Student: How does a binder grip a patch of strands and loops where glycines leave backbone exposed among greasy and charged side chains? That is the problem posed by this bacterial Fe-S cluster protein.

Target sequence: MDIYKEEVMDHSEHPRNQGSFDNVLIKDGQVGQILEGRDSNVSCGDMVQFQLRVEDGKIVEVKWKGVGCAIATASASKLSEYLKGQALEDVREMSEEEMVEKGIGFSVNPGREKCLMLPVKVVRKILES

Starting minibinder, 82 residues: SELERLYREYLRMLERQMRRVMRREGQAGSPKGEALIRKYRRAFAEVKEEVRAAGLSPDESEDAFMDAIFAFMQAFKEELAQ

Modelled complex:
């Protein structure tokens, strides 16, 4: 419990991989394909976008941006770290429950579940195409 | 209309997020923050008219609204901090 609380606070206050590939630092000569998706919880006011850079069937880099609560931020940050290095096909075959268990690694009460799940839904949306 | 419904939903989201940022920055109710909210509400109304003129599908309209919110929130935060 305490270790997960510290990770949630850390990732909400110091999110990893936040940004986008349309930054000038993402230049010509990048190898691979960029897959992109976004979604929102309009009732909660959260929005998240993920971009996955894929080379030879592997997710080699992840960028995300969002507006939302601390839980959505921590979830996106944790999931982005997990996805880096994963085979695209393996992630495509994961259930939402598996993504939460392996990629996010914390749980919330039912009232906050939409915040936690938004990044997971975005990644699944990207991969269902 | 479906476009009008989507517009109103995303406009509420945009304003909610701007006010959350204002509270976080200790600027709730400030004249500067309120002026910026009015500015970006007007800008979002212009996005709706561009979407209408382009004849975008509901899915394309929703994407356009999300793009605008990402951009406007970045600009809002920068201007509020100045």
């Amino acid at each position: 419990m305490d270790i997960y609380k510290e990770e949630v606070m850390d990732h909400s206050e110091h999110p990893r991989n936040q940004g986008s590939f349309d930054n000038v630092l993402i230049k010509d000569g990048q190898v691979g394909q960029i897959l992109e998706g976004r979604d929102s919880n309009v009732s909660c006011g959260d929005m998240v976008q993920f971009q996955l850079r894929v080379e030879d069937g592997k997710i080699v880099e992840v960028k995300w941006k969002g507006v939302g609560c601390a839980i959505a931020t921590a979830s996106a940050s944790k999931l982005s770290e997990y996805l880096k290095g994963q085979a695209l096909e393996d992630v495509r075959e994961m259930s939402e429950e598996e993504m939460v268990e392996k990629g996010i690694g914390f749980s919330v009460n039912p009232g906050r579940e939409k915040c936690l799940m938004l990044p997971v839904k975005v990644v699944r949306k990207i991969l269902e195409s | 209309s479906e476009l009008e419904r989507l517009y109103r939903e995303y406009l509420r989201m945009l304003e909610r997020q701007m006010r959350r940022v204002m509270r976080r920055e200790g600027q709730a109710g400030s004249p500067k923050g309120e002026a910026l909210i009015r500015k970006y509400r007007r800008a979002f109304a212009e996005v709706k008219e561009e979407v209408r003129a382009a004849g975008l599908s509901p899915d394309e309209s929703e994407d356009a609204f999300m793009d605008a919110i990402f951009a406007f929130m970045q600009a809002f935060k920068e201007e509020l901090a100045q």

Tutor: Exposed backbone offers hydrogen bonds, while nonpolar surface offers packing. The binder's helix 1 lies along the target's S40 to M47 stretch and reaches V67, and helix 3 covers target residues including R38, M47 and K65 to V67. Every complex here is a computed model, and every outcome is a prediction rather than a measurement.

Student: What does R20→L do in the binder's helix 1?

Tutor: R20 only grazes the target's C44, D46, G68 and C69. With leucine, predicted affinity is essentially unchanged. L20 finds no lasting partner, suggesting that those glancing contacts contribute little. The start remains the best design so far.

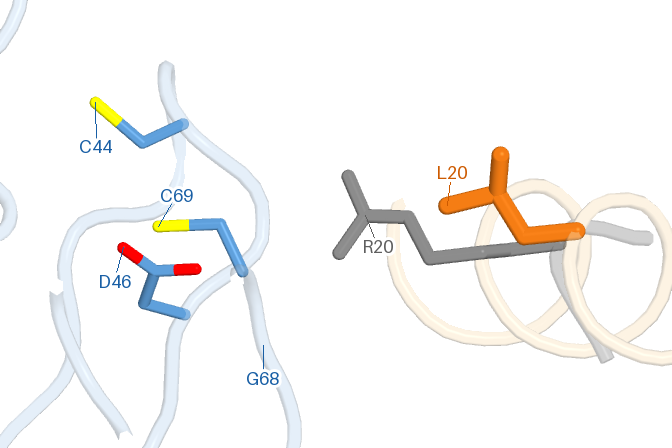
R20→L, with the old side chain in gray, the new one in orange, and target residues C44, D46, G68 and C69 in blue. The close-ups each come from a single predicted structure, whose polar contacts are dashed; the description keeps to bonds found in a majority of the models.

Student: And F70→V, on helix 3?

Tutor: F70 rests against the target's M47, Q49, K65 and G66. The swap is predicted to weaken binding greatly. No reliable placement of the binder emerges, perhaps because valine is too small to cover the surface under the ring.

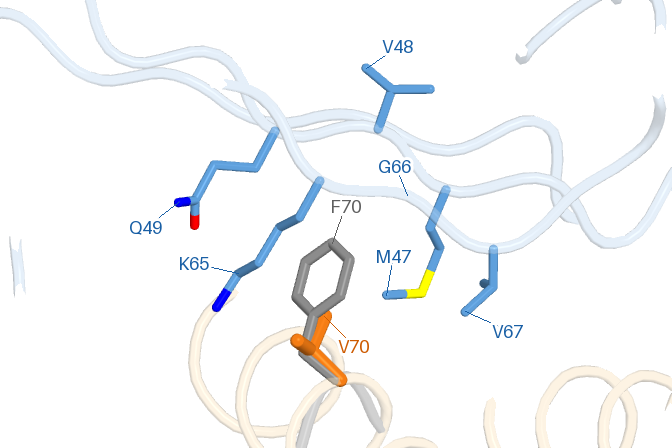
F70→V, overlaid on the earlier design's pose, near target M47, Q49, K65 and G66.

Student: What about its neighbor, with I69→M?

Tutor: I69 touches the target's M47, and this design performs about the same in silico. Methionine keeps that contact and reaches target V67. Elsewhere, binder D63 gains a salt bridge to target R38, while binder Y10 leaves target V42. The changes may offset each other, and the swap is not kept.

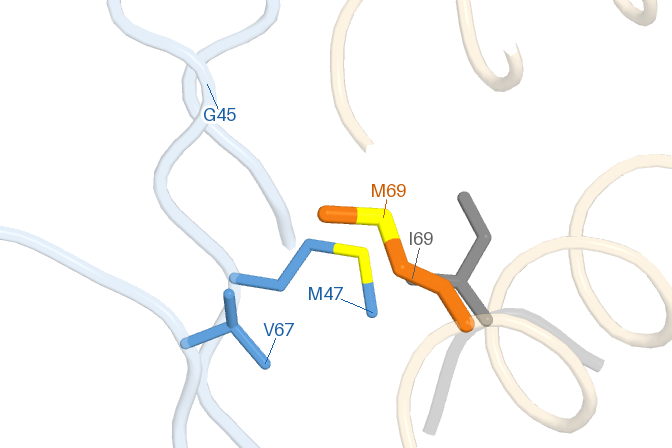
I69→M beside target G45, M47 and V67.

Student: How does R20→A fare?

Tutor: It removes arginine's light touch around the target's C44 and D46, and predicted affinity holds level. Alanine, like leucine, makes no stable contact, so this side chain seems dispensable in the starting design.

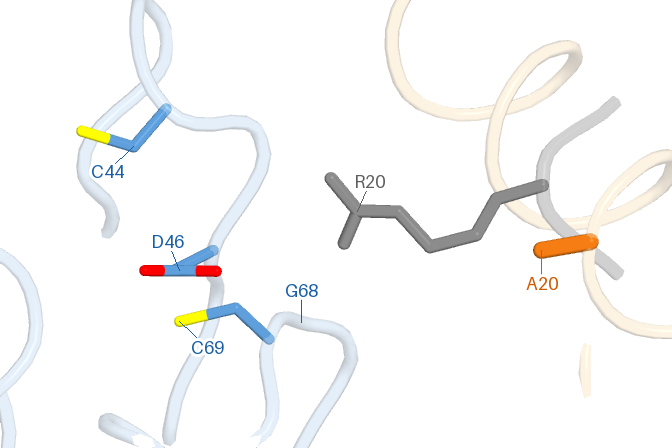
R20→A with target C44, D46, G68 and C69.

Student: What happens with Q17→R in helix 1?

Tutor: Q17 hydrogen-bonds to the backbone of target G45 and leans on target V67. Predicted affinity decreases sharply. The model gives no dependable complex; a longer, charged side chain may be hard to fit so near the target's backbone.

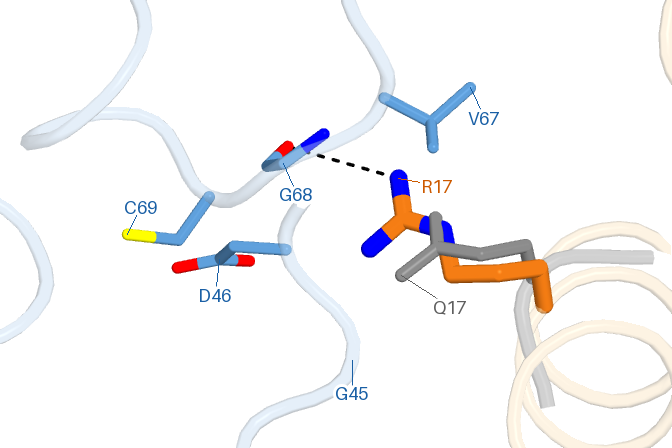
Q17→R near target G45, D46 and V67.

Student: Suppose the swap is F70→L?

Tutor: This replaces the ring lying over target M47, Q49, K65 and G66, and the design underperforms in silico. Its binding position is uncertain. Leucine is hydrophobic but lacks a broad, flat face, which may matter over a glycine.

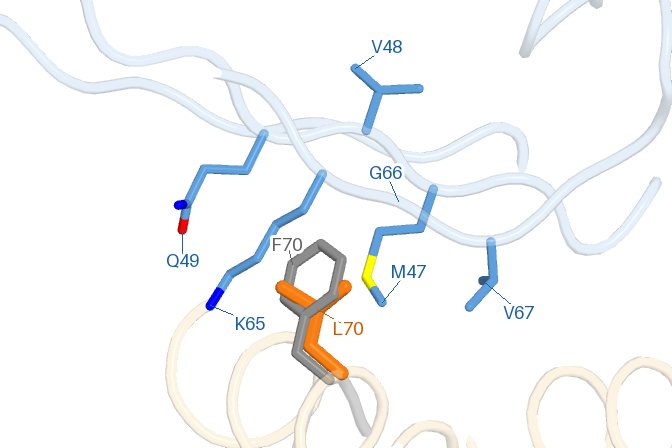
F70→L facing target M47, Q49, K65 and G66.

Student: And F70→R?

Tutor: Trading the same ring contacts for arginine is predicted to weaken binding severely. The binder has no convincing placement, plausibly because a flexible, charged group makes a poor cover for target M47.

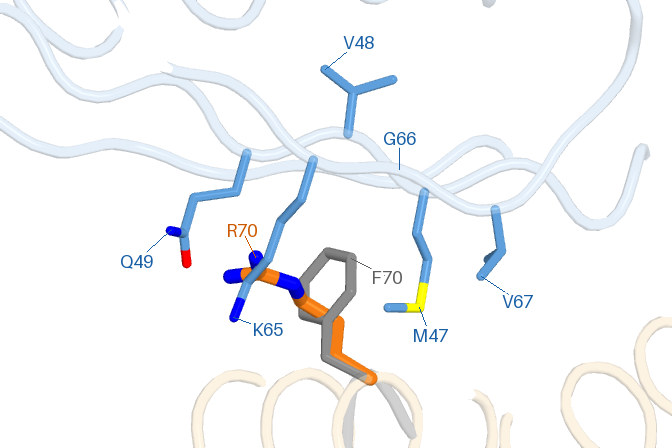
F70→R, superimposed on the earlier design's pose, with target M47, Q49, K65 and G66.

Student: What does F70→M give?

Tutor: Again the ring leaves the target patch around M47 and G66, and predicted affinity decreases. The bound arrangement is unresolved. Methionine and leucine cost less than valine or arginine, suggesting that nonpolar bulk partly substitutes for the ring. F70 stays.

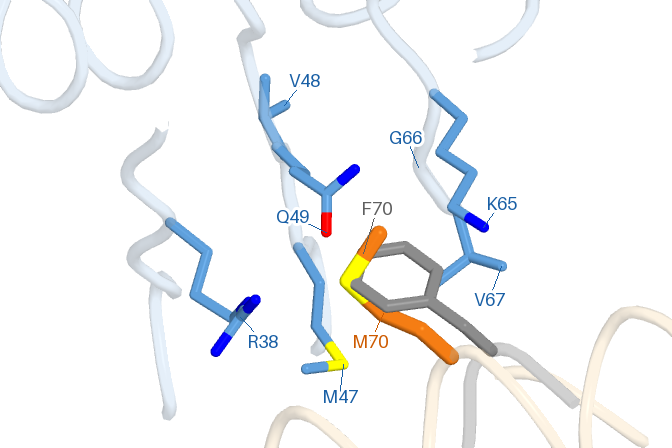
F70→M against target M47, Q49, K65 and G66.

Student: How about E62→H, earlier in helix 3?

Tutor: E62 has no persistent contact with the target. The swap makes no appreciable difference in silico. Histidine finds no partner either, which probably explains the tie, and the start is still the best design so far.

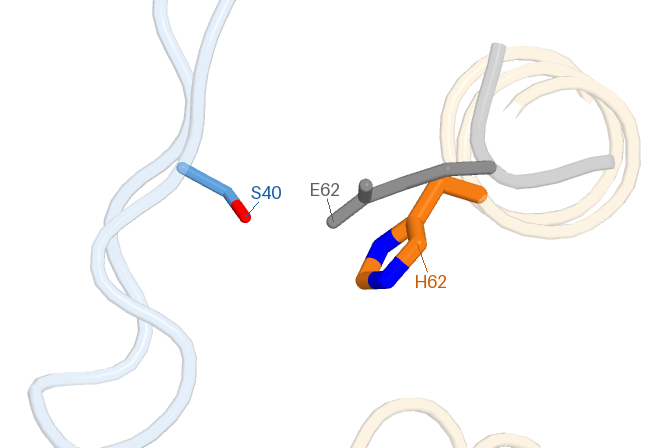
E62→H with target S40.

Student: What comes of M13→T in helix 1?

Tutor: M13 sits against the target's V42, G45 and M47. This design outperforms the start in silico and becomes the best design so far. Threonine keeps G45 and M47 but gives up V42. Binder Y10 now reaches target M47, and binder D63 gains a backbone hydrogen bond and a salt bridge with target R38. A shorter side chain may let both helices settle more snugly.

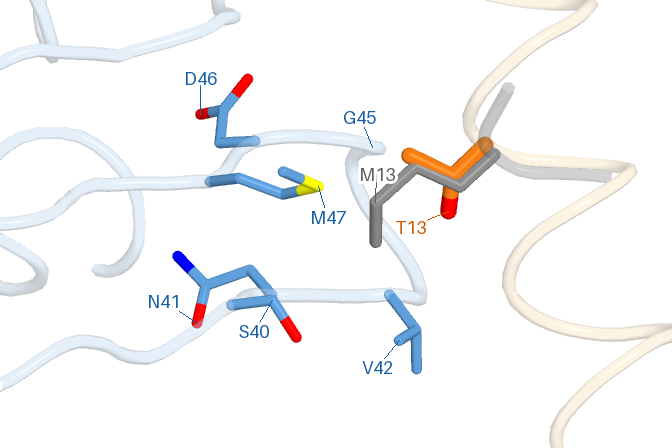
M13→T among target V42, G45 and M47.

Student: With T13 carried forward, what does M66→Q do?

Tutor: M66, on helix 3, nestles against target R38, D39 and M47. Predicted affinity decreases steeply. No trustworthy complex results, and since glutamine is similar in length, its polarity is the likely trouble.

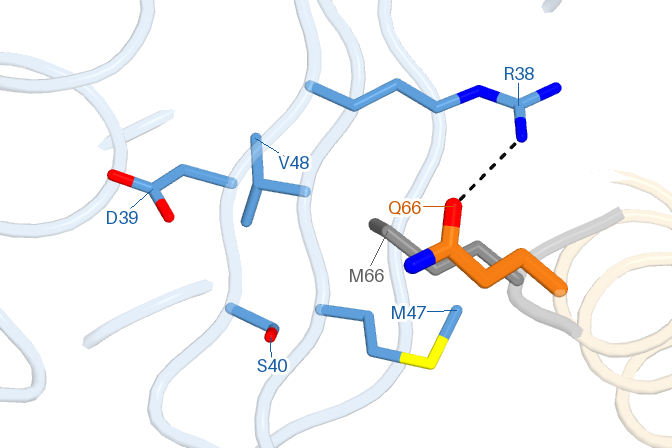
M66→Q beside target R38, D39 and M47.

Student: And D59→E, on the same helix?

Tutor: D59 makes no sustained contact, and predicted binding stays much as it is. Glutamate carries the same charge and also fails to engage the target, so the extra length appears irrelevant. The binder keeps D59.

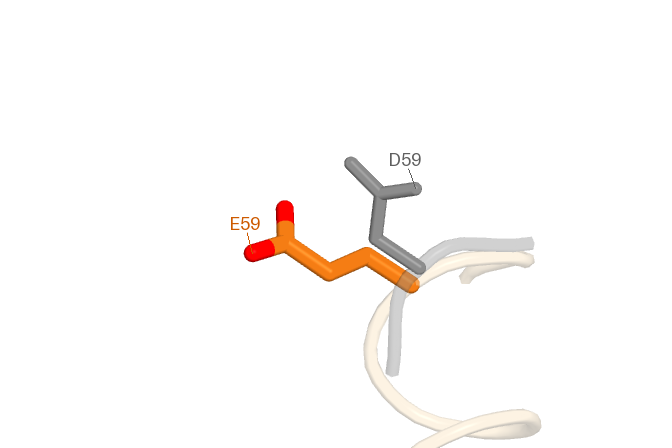
D59→E, with no target residue close enough to be drawn.

Student: Where does R16→M lead?

Tutor: R16, on helix 1, hydrogen-bonds to the backbone of target S43 and C44 and lies against C44. The swap is predicted to strengthen binding, so M16 joins T13 in the best design so far. Methionine retains only the packing on C44. Perhaps arginine's hydrogen bonds do not repay the cost of stripping water from its charge, though the contacts alone do not explain the gain.

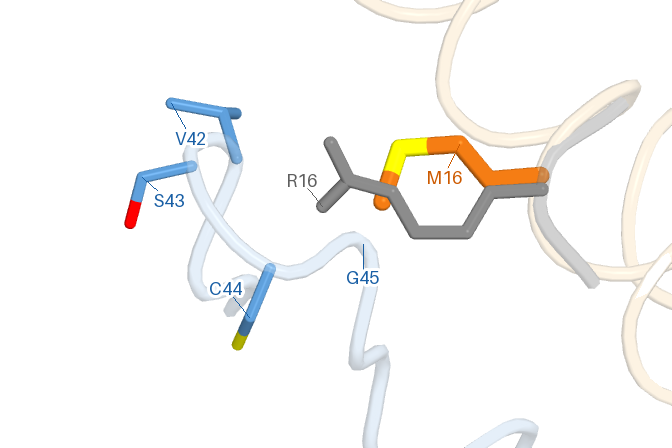
R16→M along target V42, S43, C44 and G45.

Student: On that background, how does M66→R do?

Tutor: It replaces the methionine touching target R38, D39 and M47, and the design underperforms badly in silico. The binder cannot be placed with confidence. A positive charge beside target R38 and nonpolar M47 is probably unwelcome.

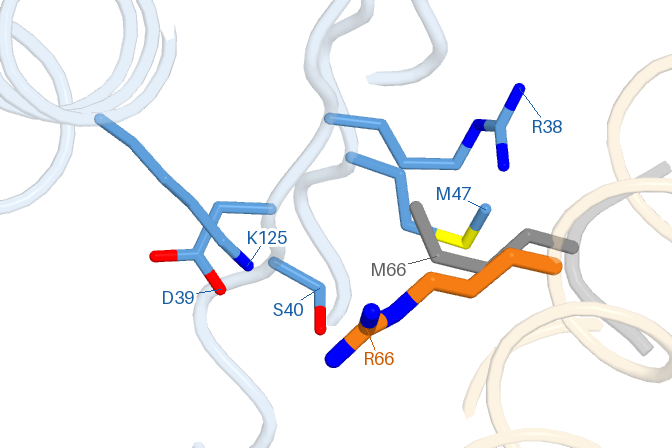
M66→R near target R38, D39 and M47.

Student: What about the opposite charge, M66→E?

Tutor: The same methionine contacts are at stake, and predicted affinity decreases by a wide margin. Glutamate forms a salt bridge with target R38 and still touches M47, but binder Y10 and T13 both lose target M47, and Y10 loses its hydrogen bond to target S40. With neutral, positive and negative replacements all faring poorly, this position seems to need a nonpolar side chain.

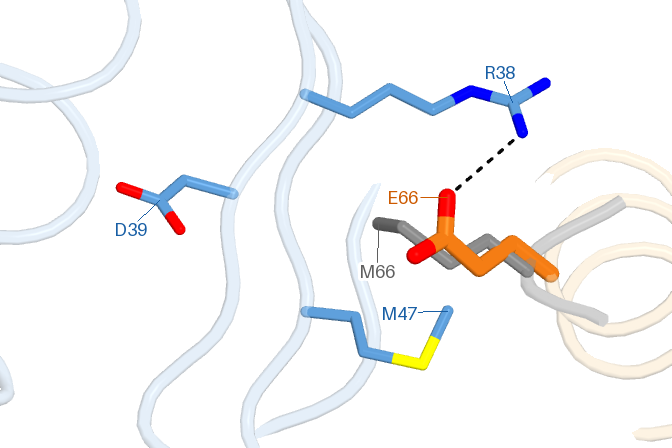
M66→E with target R38, D39 and M47.

Student: How does Q17→R behave now that T13 and M16 are present?

Tutor: Q17 still bonds to target G45 and touches V67. Here too, arginine is predicted to weaken binding drastically. The complex is again ill-defined, so the neighboring swaps apparently do nothing to accommodate it.

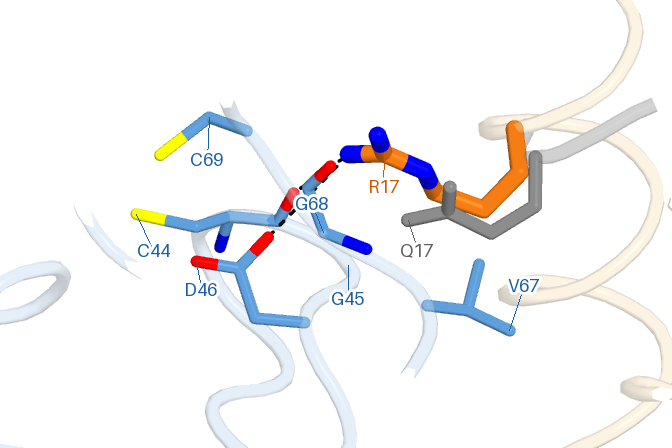
Q17→R beside target C44, G45, V67 and G68.

Student: And Q17→L?

Tutor: This removes the amide that bonds to target G45, and the design underperforms in silico. Leucine keeps the contact with target V67, but its side chain cannot hydrogen-bond. Binder M16 also loses target C44, and binder R20 loses a salt bridge it makes with target D46 in the best design so far. Packing alone seems insufficient at position 17.

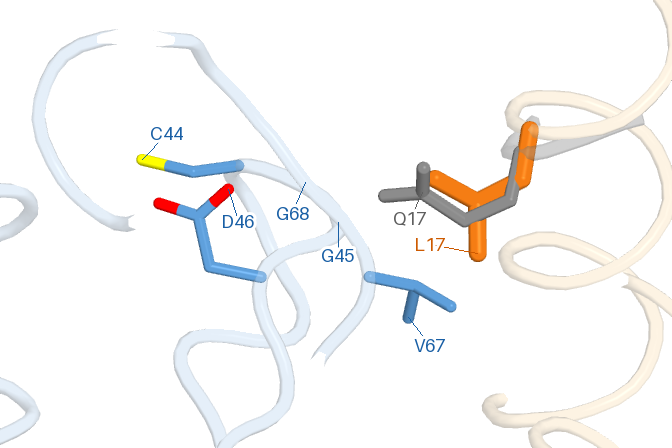
Q17→L near target C44, G45, D46 and V67.

Student: What is the result of Q17→M?

Tutor: Glutamine's hold on target G45 and V67 is again in play, and predicted affinity decreases markedly. Methionine touches target M47 and V67 without bonding to G45. Binder M16 and R20 pick up contacts with that glycine, but binder Y10 and T13 lose M47, and binder D63 loses its backbone hydrogen bond with target R38. The new side chain may be crowding its neighbors off M47.

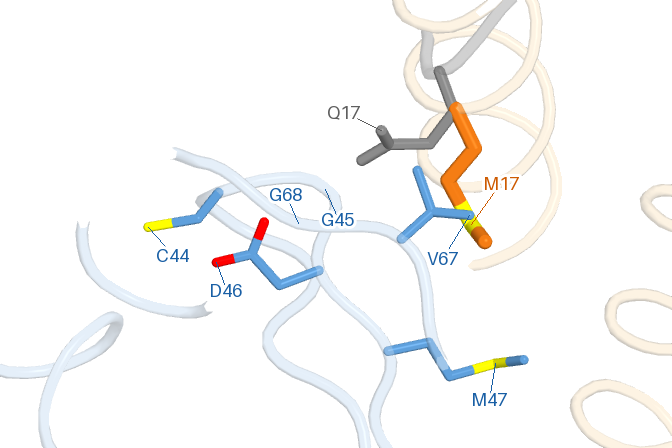
Q17→M among target G45, M47 and V67.

Student: And Q17→N?

Tutor: This shortens the side chain that meets target G45 and V67 by a carbon. Predicted affinity increases, and the swap is kept. Asparagine preserves both contacts and adds a hydrogen bond to the backbone of target G68. Binder M16 shifts from target C44 to G45, and binder R20 bonds to the G45 backbone. The shorter amide appears well placed to bridge the target's glycines.

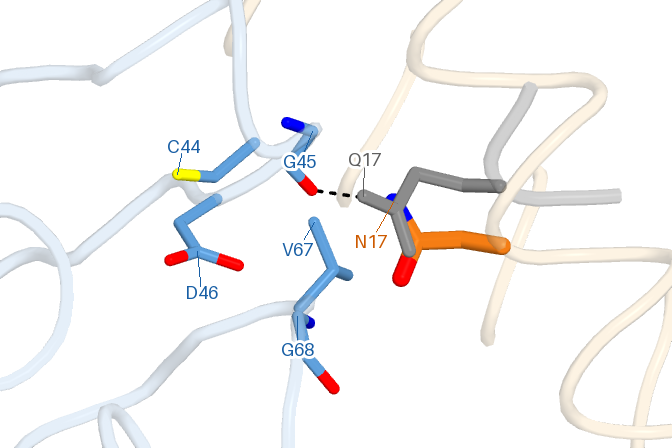
Q17→N with target G45, V67 and G68.

Student: Which design comes out best overall?

Tutor: The one combining M13→T, R16→M and Q17→N, which far outperforms the start in silico and has a confidently modeled interface.

Final sequence: SELERLYREYLRTLEMNMRRVMRREGQAGSPKGEALIRKYRRAFAEVKEEVRAAGLSPDESEDAFMDAIFAFMQAFKEELAQ

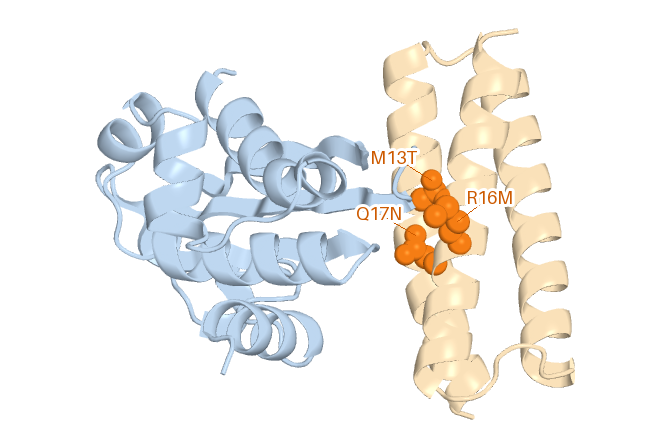
The whole final complex, with the target in pale blue, the binder in pale orange, and side chains that differ from the start as orange spheres.

Student: So what does this target want from a binder?

Tutor: The predictions favor nonpolar cover around target M47, with an aromatic ring at binder position 70 and methionine at 66. Along the target's exposed backbone, they favor compact threonine at binder position 13, methionine over arginine at 16, and a short amide at 17 that bonds to target G45 and G68.

In the final model, binder Y10 also bonds to target S40, and binder D63 and D67 pair with target R38, although no swap tests these contacts. Binder positions 59, 62 and 69 tolerate the swaps tried. So does 20 in the starting design, though R20 ends up bonding to the target's backbone.

The predictions argue against losing the ring at 70, putting polar or charged groups at 66 even where a salt bridge forms, and replacing the amide at 17 with arginine or a nonpolar side chain.